# Nanobody design against an HMA domain protein from Kriegella

The target was an HMA domain-containing protein from Kriegella, possibly a single domain of it.

Target sequence: MVEVYRTNIRDERQADFLVKRLQEKYPTYKINFDLEDCDNILRVEGKELSAQTEHICGILEDFGFKAIILEDIPNEVSNGIE

The binder was a 116-residue nanobody (VHH).

Starting sequence: EVQLVESGGGQVETGGSLRLSCQASGSTSSIYIMAWFRQRPGKEREFVATITLDNGPPTYGSSVKGRFTISRDNAKSTVYLQMNSLKPEDTAVYYCYAQLESSESWGQGTQVTVSS

The site on the target comprised the helical residues Arg13, Gln14, Asp16, Phe17, Lys20, Arg21, Glu24, Lys25, Asp62 and Phe63, with Asp11, Gly64 and Phe65 in loops. Numbering is sequential along each chain and follows no antibody scheme. All structures and binding effects here were computed, and none was measured. Each step altered the parent, meaning the best design up to that point.

## 1. Q99Y

Gln99 in the binder's CDR3 lay against target Phe17 and Lys20. Tyrosine there was predicted to impair binding. The variant could not be placed reliably, so crowding by the rigid ring is only a possible explanation.

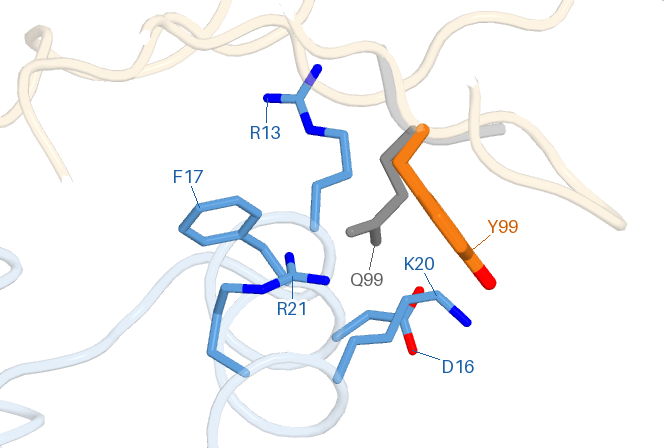
Q99Y laid onto the parent's pose near target Arg13, Phe17 and Lys20, with the old side chain gray, the new one orange and target residues blue. Here and below, any dashes link polar atoms that lie close in one sampled model; some don't hold up in repeat predictions, and the text doesn't count them.

## 2. P58S

Pro58 in CDR2 had no lasting contact with the target. Its replacement by serine was predicted to improve binding and was carried forward. Serine made no steady contact either, but binder Pro57 now met target Gln14, while binder Asp54 lost its salt bridge to target Arg13. Removing a proline may have let the loop settle differently.

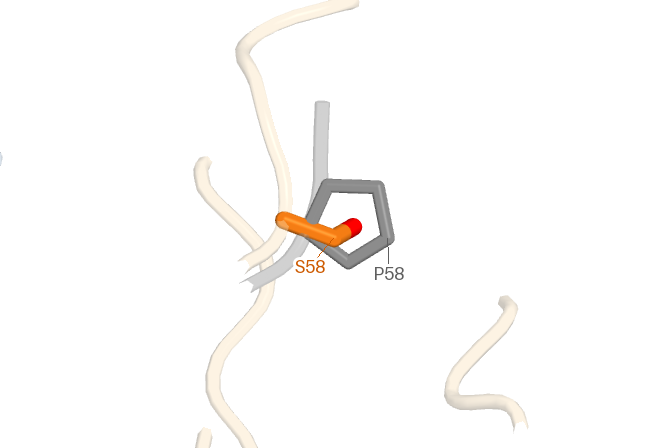
P58S, with no target residue near enough to be drawn.

## 3. Y32Q

Tyr32 in CDR1 rested on target Arg13. Glutamine was predicted to be tolerated, and the parent stayed. It kept that contact, suggesting the ring was dispensable. Binder Gln99 traded a hydrogen bond to target Asp16 for one to the Arg13 backbone.

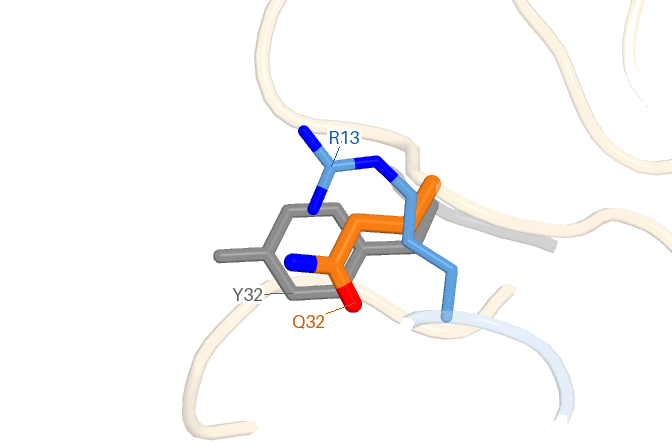
Y32Q beside target Arg13.

## 4. T52R/T59I

In CDR2, Thr52 touched target Arg13, while Thr59 hydrogen-bonded to the backbone of target Phe63 and leaned on Phe65. The pair ranked far lower, with no dependable pose. Arginine may have been repelled by Arg13, and an isoleucine side chain cannot hydrogen-bond, but their effects could not be separated.

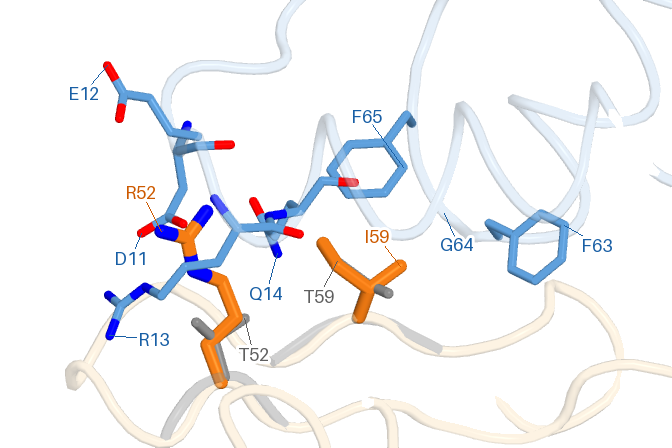
T52R/T59I laid onto the parent's pose near target Arg13, Phe63 and Phe65.

## 5. T52V

Thr52, in contact with target Arg13, became valine. Predicted binding was essentially unchanged, and the replacement was set aside. Valine, similar in shape but nonpolar, touched target Asp11, Arg13 and Gln14, so the hydroxyl seemed unnecessary.

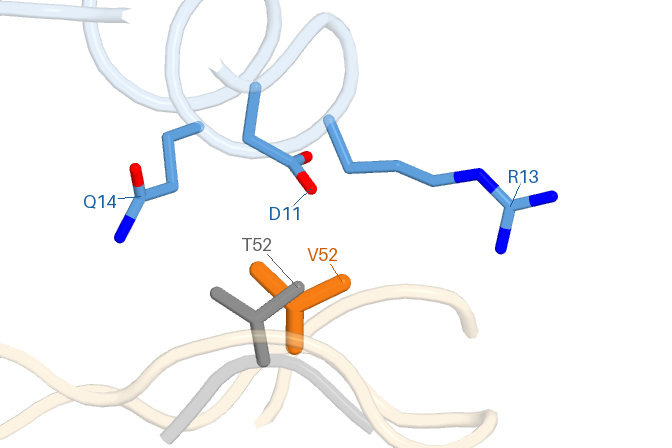
T52V with target Asp11, Arg13 and Gln14.

## 6. T59N

Asparagine replaced Thr59, which bonded to the target's Phe63 backbone and touched Phe65. The predicted effect was neutral, so the parent remained. Asparagine preserved both interactions and also bonded to the target's Gly64 backbone. Any gain may have been offset as binder Gln99 lost contact with target Asp16 and Phe17.

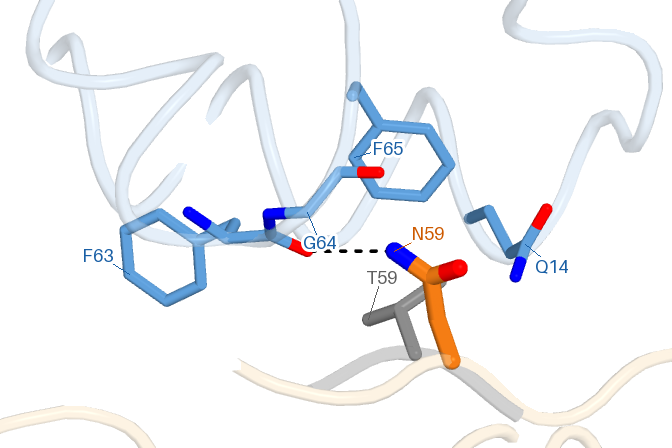
T59N with target Phe63, Gly64 and Phe65.

## 7. Y32I

Isoleucine took the place of Tyr32 against target Arg13. The variant ranked level with the parent and was not kept. The Arg13 contact survived, though binder Gln99 lost its bond to target Asp16. Polar and nonpolar side chains apparently served equally well here.

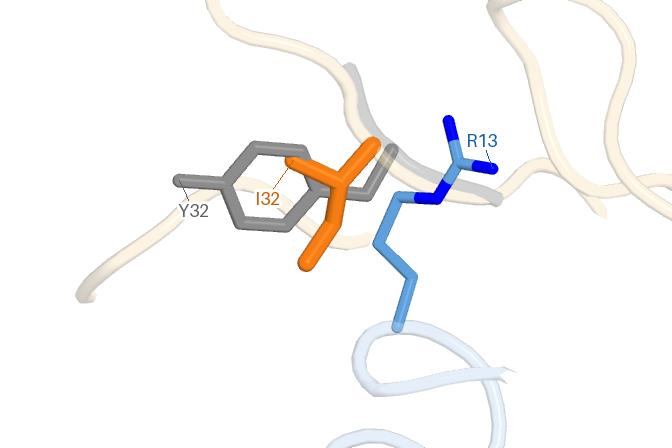
Y32I beside target Arg13.

## 8. I33L/P57L

Ile33 in CDR1 contacted target Arg13, Gln14 and Phe17, and Pro57 in CDR2 contacted target Asp11 and Gln14. The variant was predicted to bind more tightly and became the parent. Leu33 touched only Phe17, while Leu57 kept the proline's partners. Binder Asp54 regained its salt bridge to Arg13, and binder Asn55 hydrogen-bonded to Asp11. A better-seated CDR2 may explain the gain, though neither replacement can be credited alone.

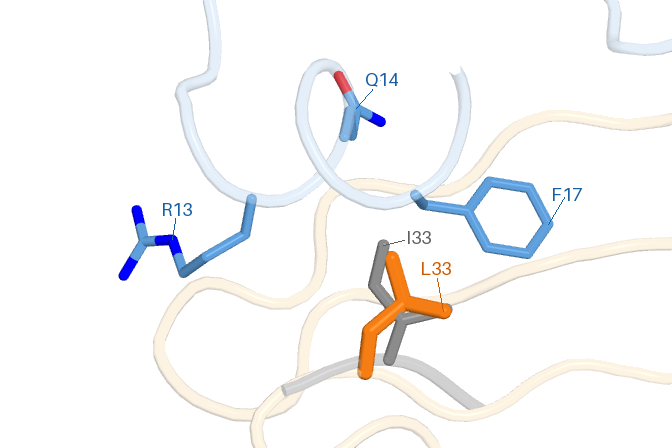
I33L with target Arg13, Gln14 and Phe17.

## 9. T52V

In the new parent, Thr52 only grazed target Asp11, Arg13 and Gln14. Valine was predicted to be advantageous and was retained. It sat against Arg13 and Gln14, probably meeting the nonpolar stretches of their side chains. The same replacement had been neutral in step 5, so its value seemed to depend on its neighbors.

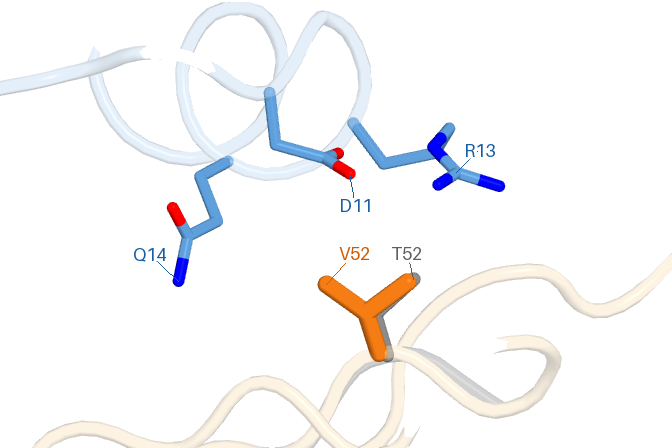
T52V with target Asp11, Arg13 and Gln14.

## 10. V52Y

Val52, seated against target Arg13 and Gln14, became tyrosine. This was predicted to be severely damaging, and no trustworthy pose emerged. A space that suited valine was probably too small for the ring.

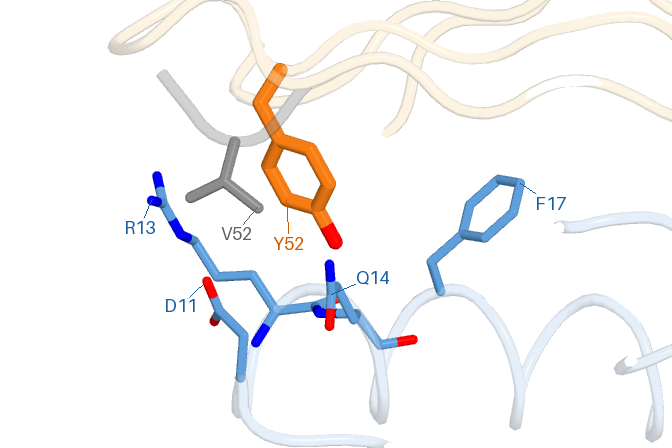
V52Y near target Asp11, Arg13, Gln14 and Phe17.

## 11. N55Y/T59F

In CDR2, Asn55 hydrogen-bonded to target Asp11, and Thr59 to the target's Phe63 backbone beside Phe65. The predicted effect was strongly negative. Tyr55 merely brushed target Arg13, and Phe59 lay against target Gln14 and Phe65. Both hydrogen bonds were gone, and the rings apparently could not compensate.

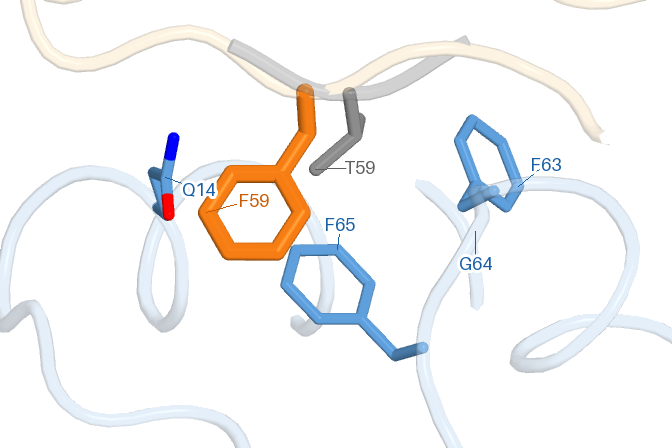
T59F with target Gln14, Phe63, Gly64 and Phe65.

## 12. L57F/E104V

Leu57 touched target Asp11 and Gln14, while Glu104 in CDR3 formed a salt bridge with target Arg21 near the like-charged Glu24. The pair ranked lower. Phe57 reached only Asp11, Val104 had no stable partner, and binder Gln99 left target Phe17. Lost packing or the lost salt bridge could have been responsible.

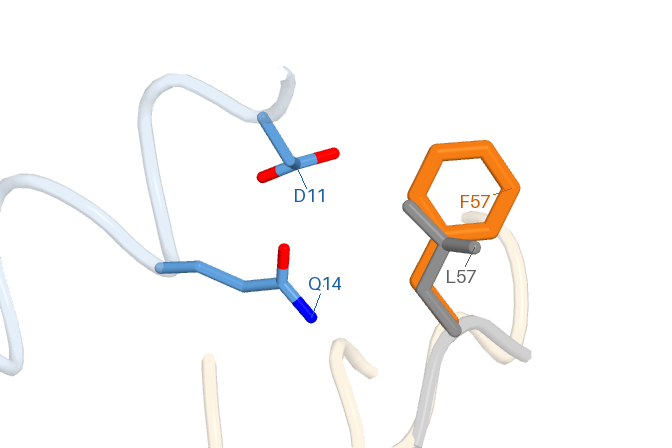
L57F with target Asp11 and Gln14.

## 13. L33M

Leu33 rested on target Phe17. With methionine, the binder was predicted to bind more weakly. Yet Met33 touched target Arg13, Gln14 and Phe17, and binder Thr50 also reached Phe17. These wider contacts did not explain the decline.

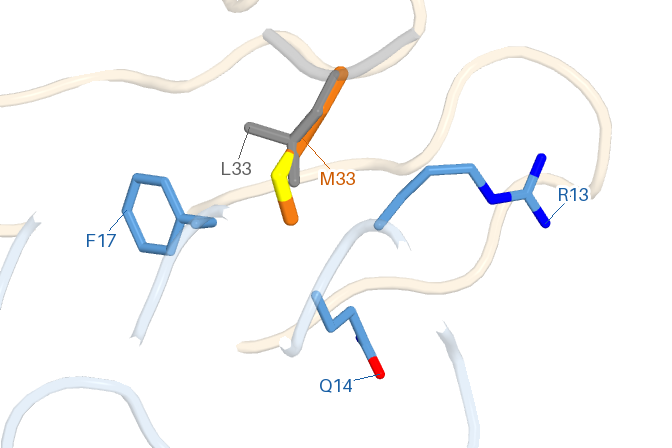
L33M with target Arg13, Gln14 and Phe17.

## 14. L57I

Leu57, against target Asp11 and Gln14, was exchanged for its isomer. Isoleucine was predicted to impair binding. It made only glancing contact with both residues, suggesting that branching next to the backbone fitted this surface less well.

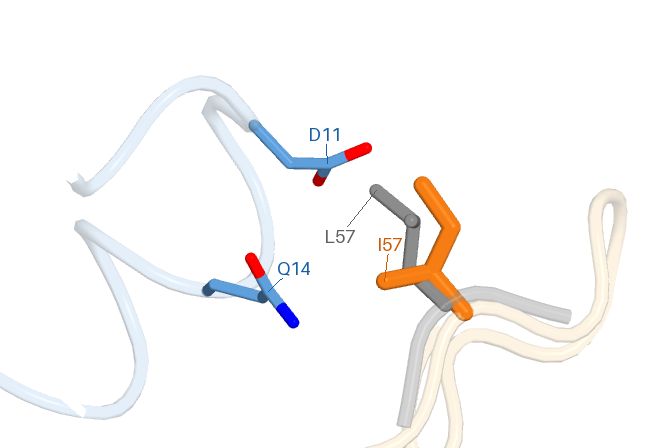
L57I with target Asp11 and Gln14.

## 15. D54N/Y97S

Asp54 in CDR2 formed a salt bridge with target Arg13. Tyr97 in CDR3 touched target Phe17 and Arg21, hydrogen-bonding to the latter. The pair was predicted to be tolerated but did not displace the parent. Asn54 hydrogen-bonded to Arg13, whereas Ser97 lost touch with the target. Binder Ala35 and Thr50 met Phe17, and binder Glu44 bridged to target Lys25, perhaps making up the difference.

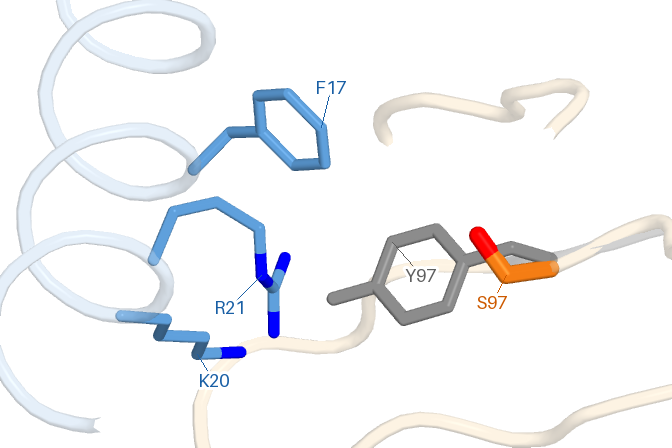
Y97S with target Phe17, Lys20 and Arg21.

## 16. T59M

Thr59 again offered its bond to the target's Phe63 backbone and its contact with Phe65. Methionine ranked lower. It kept Phe65 but lost the hydrogen bond, and binder Val52 slipped off target Gln14. With asparagine tolerated earlier, this pointed to a preference for a small hydrogen-bond donor.

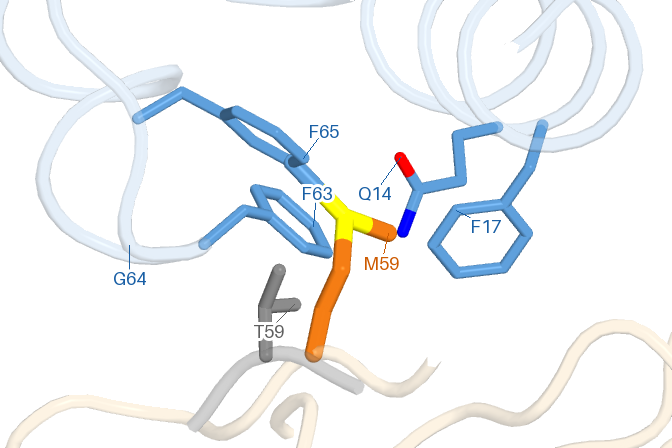
T59M with target Gln14, Phe63, Gly64 and Phe65.

## 17. V52D/E104K

Val52 lay against target Arg13 and Gln14, and Glu104 paired with target Arg21 near Glu24. The predicted effect was negative. Asp52 bridged to Arg13 but approached target Asp11, while Lys104 bridged to Glu24 but approached Arg21, so repulsion may have undercut each attraction. Binder Leu33 and Thr50 gained contacts, but binder Thr59 lost its backbone bond and Gln99 left target Phe17.

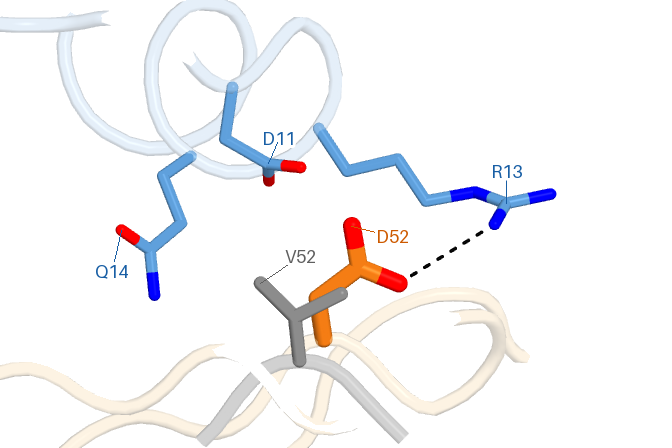
V52D with target Asp11, Arg13 and Gln14.

## 18. Y32W/D54E

Tyr32 touched target Arg13 and Asp16, and Asp54 was salt-bridged to Arg13. Together, the replacements were predicted to impair binding greatly. The pose became uncertain. Enlarging both side chains may have crowded Arg13, though either alone could have been the cause.

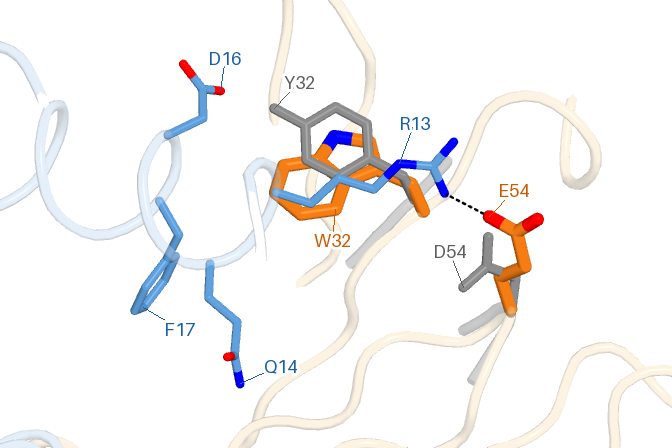
Y32W/D54E near target Arg13, Gln14, Asp16 and Phe17.

## 19. Y32E

Tyr32, beside target Arg13 and Asp16, became glutamate. This was predicted to improve binding and was adopted. Glu32 stayed against Arg13, with no salt bridge modelled and the like-charged Asp16 nearby. Binder Glu44 bridged to target Lys25, Thr59 reached target Gly64, and Gln99 bonded to the Arg13 backbone. General attraction to Arg13 may have helped, since uncharged glutamine and isoleucine had brought no gain, albeit in an earlier parent.

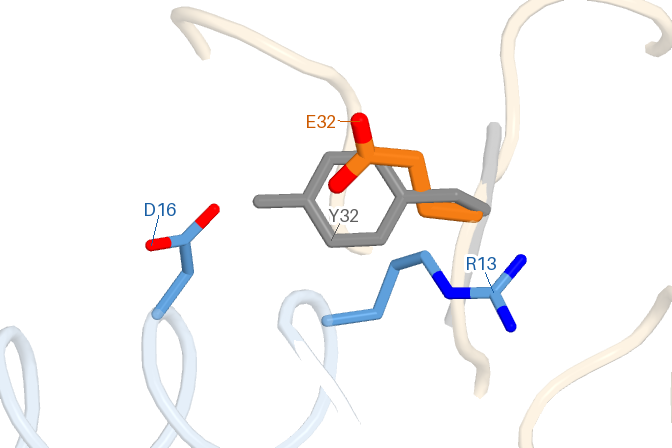
Y32E with target Arg13 and Asp16.

## The resulting design

The best design carried Y32E/I33L/T52V/P57L/P58S. It ranked far higher than the start, with moderate confidence in its predicted interface.

Final sequence: EVQLVESGGGQVETGGSLRLSCQASGSTSSIELMAWFRQRPGKEREFVATIVLDNGLSTYGSSVKGRFTISRDNAKSTVYLQMNSLKPEDTAVYYCYAQLESSESWGQGTQVTVSS

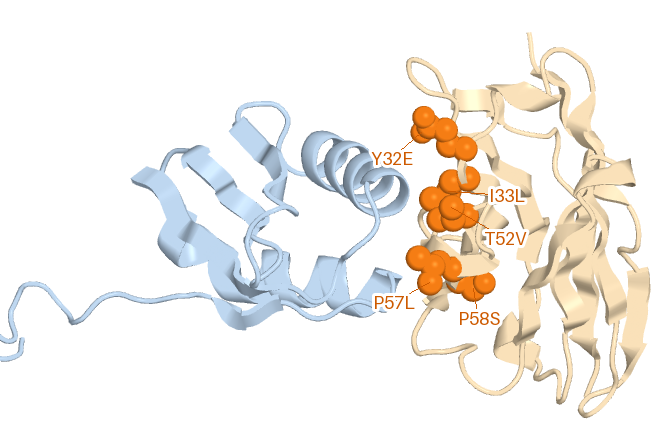
The final complex, with the target pale blue, the binder pale orange and side chains that differ from the start as orange spheres.

## What the predictions favor

The modelled interface centered on target Phe17, covered by binder Leu33, Phe37, Phe47, Tyr97 and Gln99. The two framework phenylalanines also met target Phe63 but were never varied. Leucine was preferred to methionine at binder position 33, and glutamine to tyrosine at 99. Tyr97 appeared replaceable, at least alongside D54N.

Around target Asp11, Arg13 and Gln14, the predictions favored close-fitting aliphatic residues in the binder: valine at 52 and leucine at 57, next to serine rather than proline at 58. They also favored a small donor, threonine or asparagine, at 59 for the target's Phe63 backbone. Binder Glu32 and Asp54 flanked target Arg13, Asn55 bonded to target Asp11, and Glu44 and Glu104 paired with target Lys25 and Arg21.

The predictions argued against bulky rings at 52 and 99, and against giving up the hydrogen bond at 59. Paired replacements also cast doubt on a charge at 52 and on removing the acid at 104. On this surface of mixed charge, extra contacts or new salt bridges did not guarantee tighter predicted binding.